Our target is a bacterial protein with an ArsR-type helix-turn-helix domain, and our binder is a nanobody of 124 residues.

The target sequence: MIFFLRSLQKQIKRLSAKIEKEKLIVADLPEISLLILDHAKQHGRITIGEIAKLTSISRNTLKEHFRLLIKRELLSLHGSGRGAWYTLK

The starting nanobody: QVKLEESGGGSVQTGGSLRLTCAASGRTDSIYAMGWFRQAPGKEREFVSGIFIKYGVPGYADSVKGRFTISRDNAKNTVDLQMNSLKPEDTAIYYCAAAATRTPLADAGQYDYWGQGTQVTVSS

With each chain numbered sequentially, the target site comprises helical residues E31, I32, L34, L35, D38, K53, L54 and T55, plus loop residues S56 and I57. The nanobody meets it with CDR2 and CDR3. Every structure and every verdict on binding here is computed, not measured. At each step we mutate the baseline, our best design so far, and compare the two.

## Step 1: P58→A/D107→E

In the binder's CDR2, P58 grazes target T55 and I57, while D107 in CDR3 has no steady partner. Our model estimates that P58→A/D107→E boosts binding greatly. A58 keeps its light touch, E107 forms a salt bridge with target K53, and binder R102 gains contact with target L54. Glutamate's extra reach may help, though either mutation could be responsible. This becomes the baseline.

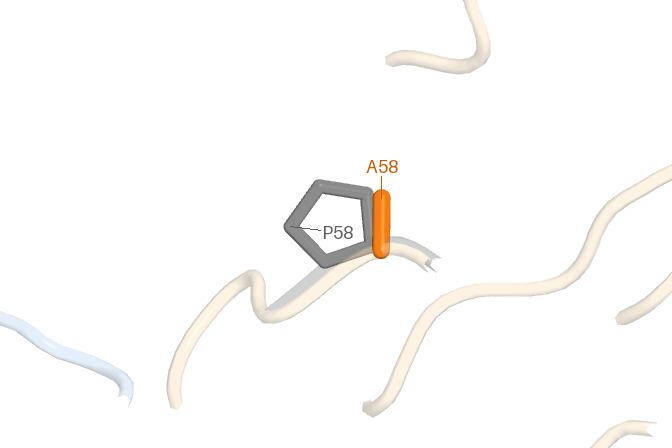
P58→A, with no target residue near enough to draw; close-ups show old side chains in gray, new ones in orange and target residues in blue. In every panel, a dashed line is a polar contact in that particular model; the text goes by what most predictions agree on, which may be fewer bonds.

## Step 2: Y55→F/L105→Q

Binder Y55 lies against target L34, L35 and D38. Binder L105 touches target T55 and makes a backbone-to-backbone hydrogen bond with target L54. The short version for Y55→F/L105→Q: much worse predicted binding. The model cannot place this variant reliably, so we can't tell whether the missing hydroxyl or the polar glutamine is to blame.

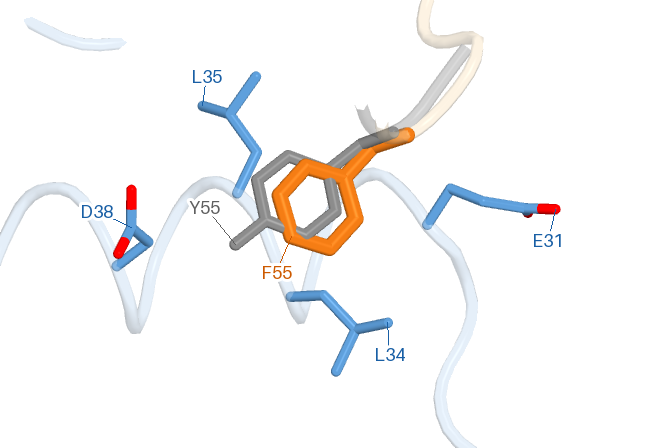
Y55→F laid onto the baseline pose, with target E31, L34, L35 and D38.

## Step 3: P104→F/E107→Y

Binder P104 rests against target K53 and L54, and E107 pairs with that same lysine. With P104→F/E107→Y, predicted binding goes down. The nanobody docks differently: F104 meets target V26, L34, L37 and D38, and Y107 hydrogen-bonds to target E22. The aromatic rings may not suit the original surface.

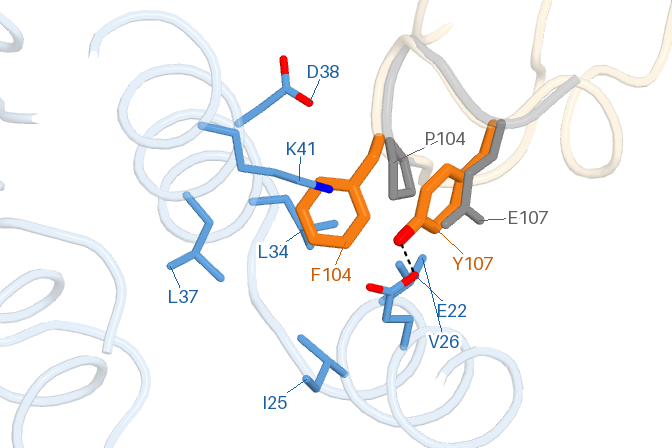
P104→F/E107→Y, the old binder laid onto the new pose, with target E22, I25, V26, L34, L37, D38 and K41.

## Step 4: Y55→R/A106→S

We return to binder Y55, over target L34, L35 and D38, along with A106, which brushes target S56. Modeled together, Y55→R/A106→S appears to leave binding unaffected. S106 still brushes that serine. R55 covers the leucines and forms salt bridges with target E31 and D38, but binder R102 loses target D38 and L54. Gains and losses plausibly cancel.

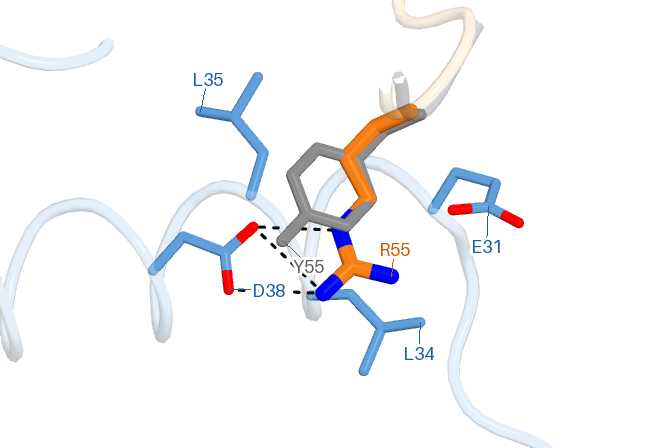
Y55→R, with target E31, L34, L35 and D38.

## Step 5: Y55→K/L105→P

Again we take binder Y55, over the target's L34, L35 and D38, and L105, bonded to the backbone of target L54. The Y55→K/L105→P variant is predicted to perform far worse than the baseline. No trustworthy pose emerges. Proline lacks an amide hydrogen and constrains the loop, which could disturb the backbone pairing, but the lysine may also contribute.

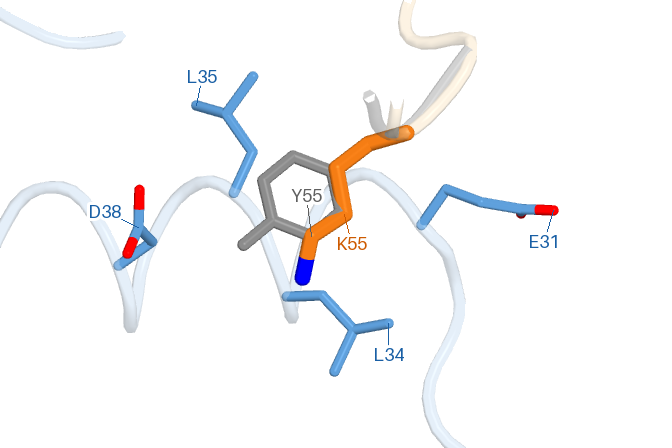
Y55→K laid onto the baseline pose, with target E31, L34, L35 and D38.

## Step 6: R102→M/T103→A

In CDR3, R102 has a salt bridge to target D38 and leans on target L54, which binder T103 only skims. For R102→M/T103→A, the expected strength of binding grows. M102 settles against target L35, and A103 still skims the target's L54. Target D38 now takes a salt bridge from binder K54 and a hydrogen bond from Y55. Methionine may suit the leucine surface while freeing the aspartate, though alanine's share is unknown. We carry both forward.

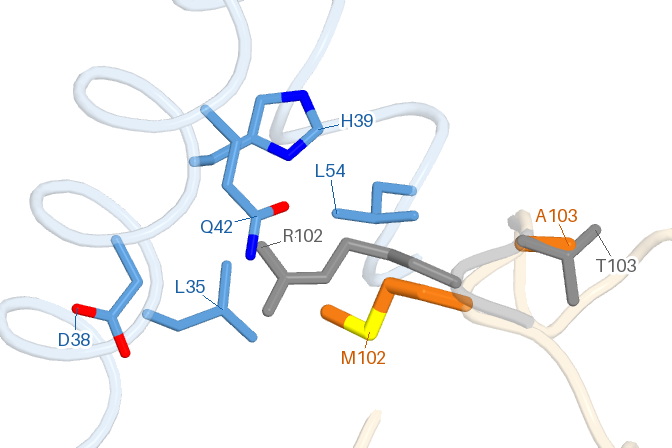
R102→M/T103→A, with target L35, D38, H39, Q42 and L54.

## Step 7: F52→P/Y55→K

Binder F52 covers target L35, L54 and T55, while Y55 spans the target's L34, L35 and D38. Our model estimates that F52→P/Y55→K sharply diminishes binding. It finds no dependable arrangement. Losing both rings probably strips away much of the hydrophobic contact, and proline may distort CDR2.

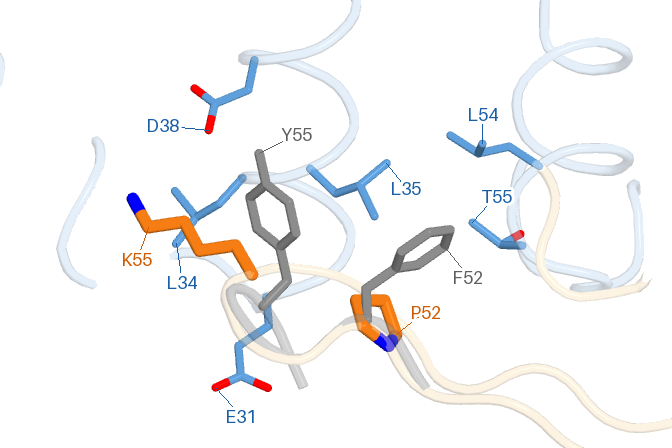
F52→P/Y55→K laid onto the baseline pose, with target E31, L34, L35, D38, L54 and T55.

## Step 8: K54→E/A58→G

Binder K54 pairs with target D38, and A58 sits at the edge of target T55 and I57. For K54→E/A58→G, the predicted verdict is worse binding. E54 puts a negative charge beside the aspartate, so repulsion is a reasonable suspect. Glycine may also loosen CDR2: binder V57 loses target T55, although binder F47 picks up target S56.

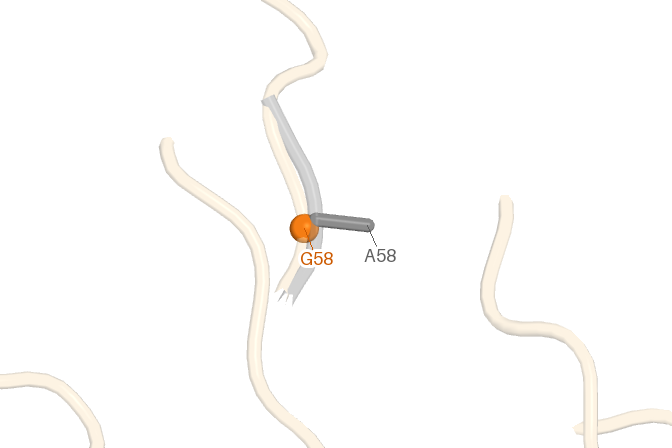
A58→G, with no target residue near enough to draw.

## Step 9: Y55→I/V57→Y

Binder V57 nestles among target E31, I32, L35 and T55, near Y55 with its hydrogen bond to target D38. With Y55→I/V57→Y, computed binding falls far below the baseline. The docking is too uncertain to read. Isoleucine cannot supply that bond, and tyrosine may be too large for valine's place.

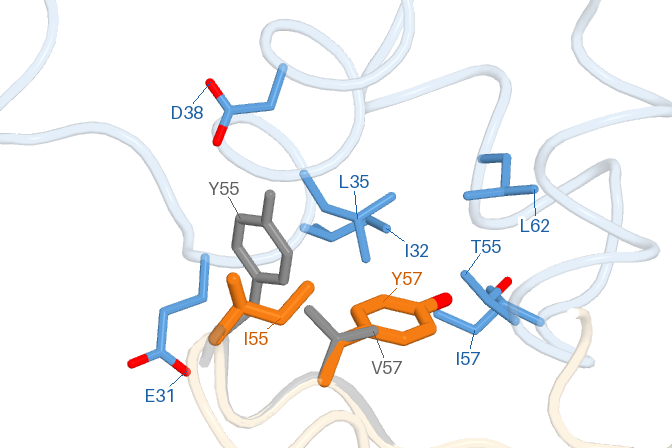
Y55→I/V57→Y laid onto the baseline pose, with target E31, I32, L35, D38, T55, I57 and L62.

## Step 10: Y32→E/A99→Q

Neither Y32 in CDR1 nor A99 in CDR3 touches the target consistently. When we model Y32→E/A99→Q, it appears to enhance binding. The new residues make no steady contact either, although binder M102 now reaches target L54. The contacts don't really explain the gain, which may come through loop shape. This is our new baseline.

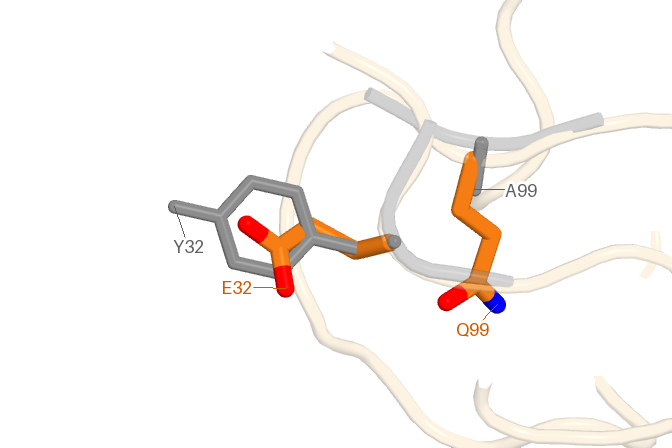
Y32→E/A99→Q, with no target residue near enough to draw.

## Step 11: A58→L/G59→Y

Binder A58 lightly meets target T55 and I57, and G59 does the same with target T55 and S56. In the prediction, A58→L/G59→Y performs far worse than the baseline. L58 finds no steady partner and Y59 presses on target S56. Binder L105 loses its backbone bond and its contact with target T55, and E107 loses its salt bridge. The added bulk seems to push CDR3 away.

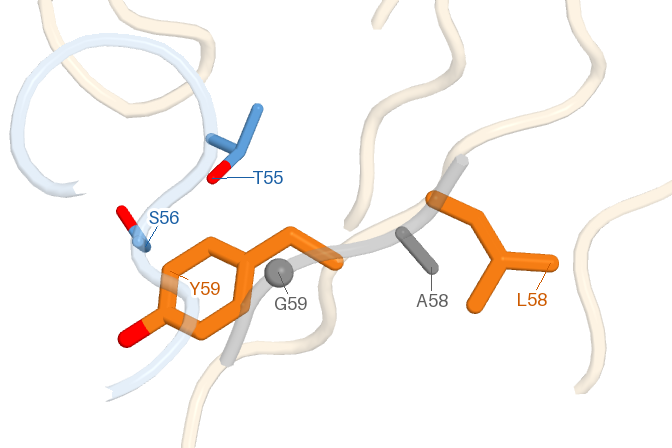
A58→L/G59→Y, with target T55 and S56.

## Step 12: M102→R/E107→D

Binder M102 touches target L35 and L54, and E107 pairs with target K53. With M102→R/E107→D, both starting residues, the predicted strength of binding persists. R102 keeps the leucine contacts, pairs with target D38 and hydrogen-bonds to target H39. Binder K54 and Y55 lose their bonds to the aspartate, and D107 has no steady partner. Arginine may compensate, and the E107 salt bridge is evidently dispensable here.

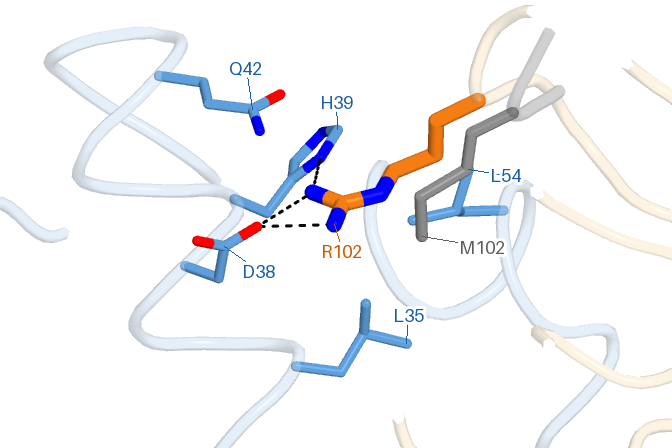
M102→R, with target L35, D38, H39, Q42 and L54.

## Step 13: K54→R/A100→L

Binder K54 holds its salt bridge to target D38, while A100 in CDR3 makes no lasting contact. Our model estimates that K54→R/A100→L does not change binding. Neither new residue engages the target steadily. That suggests the salt bridge is optional, and that step 8 suffered from repulsion or from the glycine.

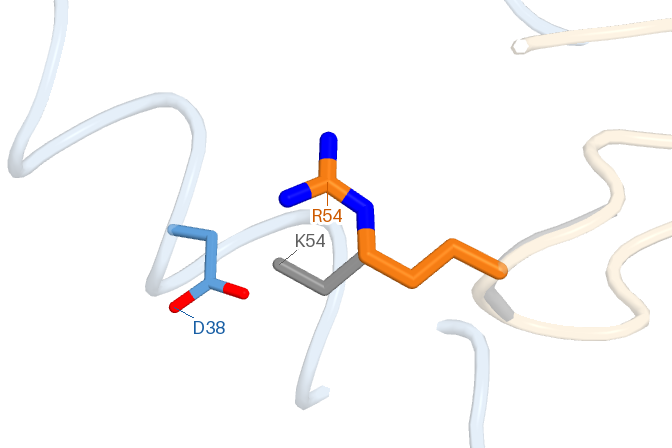
K54→R, with target D38.

## Step 14: F52→M/E107→Q

Binder F52 lies across target L35, L54 and T55, and E107 pairs with target K53. In short, F52→M/E107→Q is predicted to bind worse. M52 keeps the same neighbors, but Q107 only grazes the lysine. Binder M102 loses target L35, while F47 gains target S56. Since step 12 tolerates losing the salt bridge, the missing ring may matter, though we can't separate the mutations.

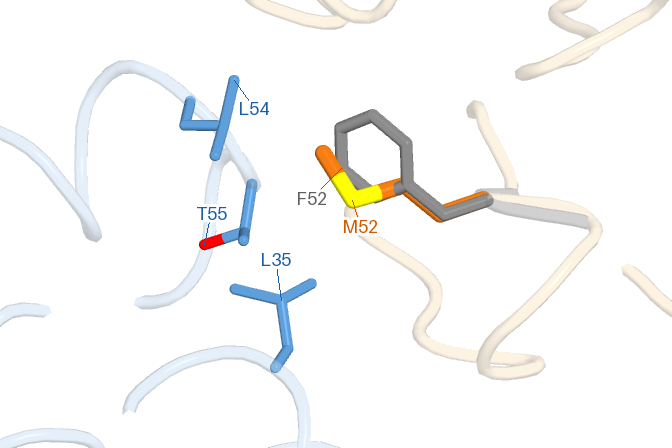
F52→M, with target L35, L54 and T55.

## Step 15: T101→V/Q110→A

The binder's T101 and Q110, both in CDR3, have no regular contact with the target. With T101→V/Q110→A, modeled binding stays level. The replacements also stay out of the interface, which probably explains why they are tolerated.

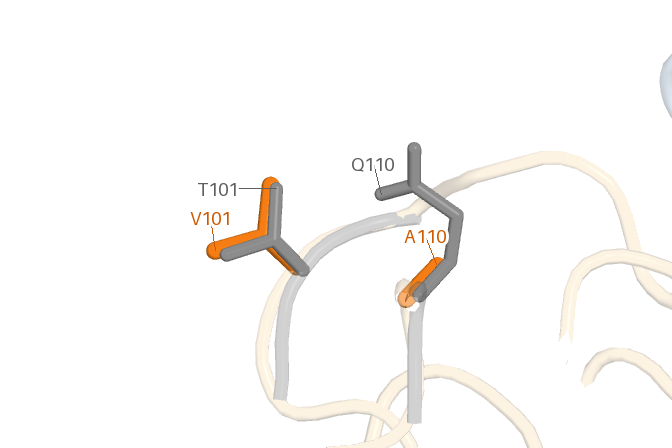
T101→V/Q110→A, with no target residue near enough to draw.

## Step 16: P104→S/E107→R

Binder P104 sits against target K53 and L54, with E107 pairing with the lysine. Here the model suggests that P104→S/E107→R impairs binding. S104 hydrogen-bonds to the backbone of target K53 but gives up proline's packing, and R107 finds no partner. A more flexible loop or a positive charge near that lysine could account for the drop.

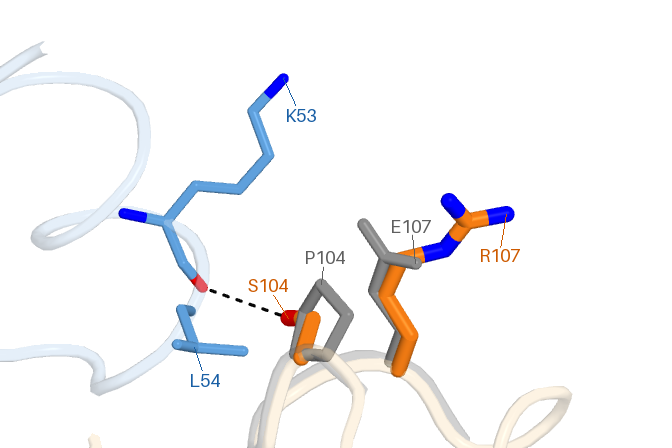
P104→S/E107→R, with target K53 and L54.

## Step 17: M34→V/M102→R

Binder M34, in CDR1, has no steady target contact, while M102 touches target L35 and L54. The M34→V/M102→R variant is expected to perform on par with the baseline. V34 stays out of contact. R102 keeps the leucines and bonds to target D38, H39 and Q42, as binder K54 and Y55 lose their bonds to the aspartate. Arginine again looks about as good as methionine, which cautions against crediting step 6 to methionine alone.

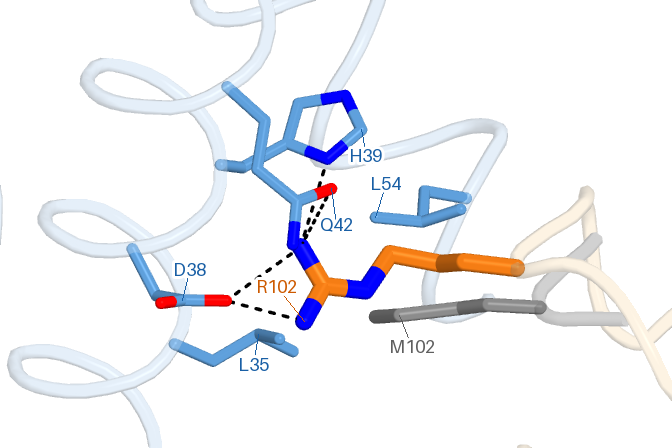
M102→R, with target L35, D38, H39, Q42 and L54.

## Step 18: V57→T/P104→L

Binder V57 contacts target E31, I32, L35 and T55, and P104 contacts target K53 and L54. For V57→T/P104→L, the computed strength of binding shrinks drastically. The model settles on no convincing complex. Threonine would bring a hydroxyl into largely hydrophobic surroundings, and leucine would remove proline's rigidity; either could be costly.

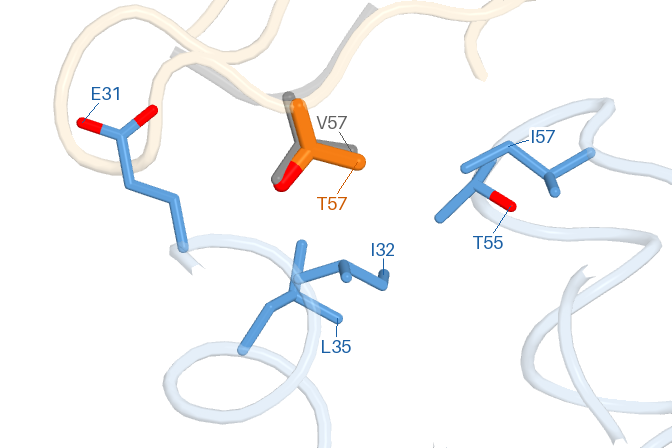
V57→T laid onto the baseline pose, with target E31, I32, L35, T55 and I57.

## Step 19: G59→L/A106→V

Binder G59 skirts target T55 and S56, and A106 brushes the same serine. Our model estimates that G59→L/A106→V greatly weakens binding. L59 meets target S56, but V106 has no steady contact. Binder L105 loses target T55, and E107 loses target K53. As in step 11, extra bulk here seems to dislodge CDR3.

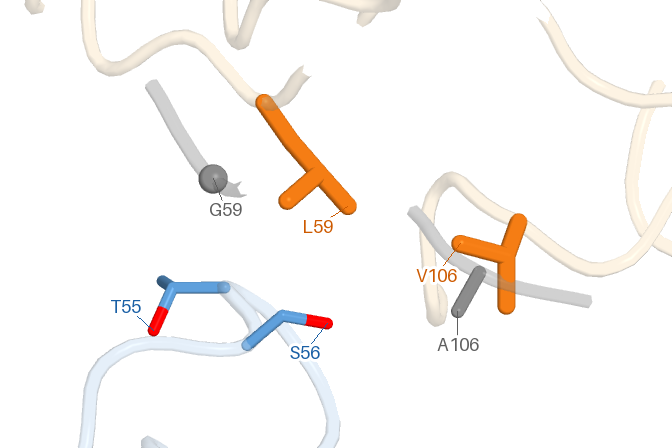
G59→L/A106→V, with target T55 and S56.

## What this target wants

The best design comes from step 10 and carries Y32→E/P58→A/A99→Q/R102→M/T103→A/D107→E. It has a confidently modeled interface and is predicted to bind far better than the start.

Its sequence: QVKLEESGGGSVQTGGSLRLTCAASGRTDSIEAMGWFRQAPGKEREFVSGIFIKYGVAGYADSVKGRFTISRDNAKNTVDLQMNSLKPEDTAIYYCAAQATMAPLAEAGQYDYWGQGTQVTVSS

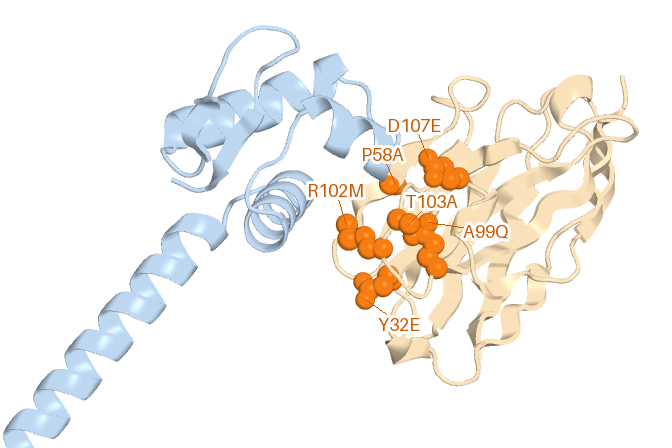
The final complex, target in pale blue and binder in pale orange, with side chains that differ from the start as orange spheres.

Our mutations all come in pairs, so advice on single positions is an inference. The predictions favor hydrophobic cover for the target's I32, L34, L35 and L54, supplied by binder F52, Y55 and V57. In CDR3, they favor keeping P104 against target K53 and L54, and L105 with its backbone bond to that leucine.

Binder position 102 accepts methionine or arginine, both long enough to reach the leucines. Target D38 can take its partners from binder K54 and Y55, or from an arginine at binder 102 or 55. Glutamate at binder 107 complements target K53, although that bridge is not essential.

Finally, the predictions favor small residues at binder 58 and 59, near target T55 and S56. They argue against bulk there, against new prolines at binder 52 or 105, and against like charges facing target D38 or K53.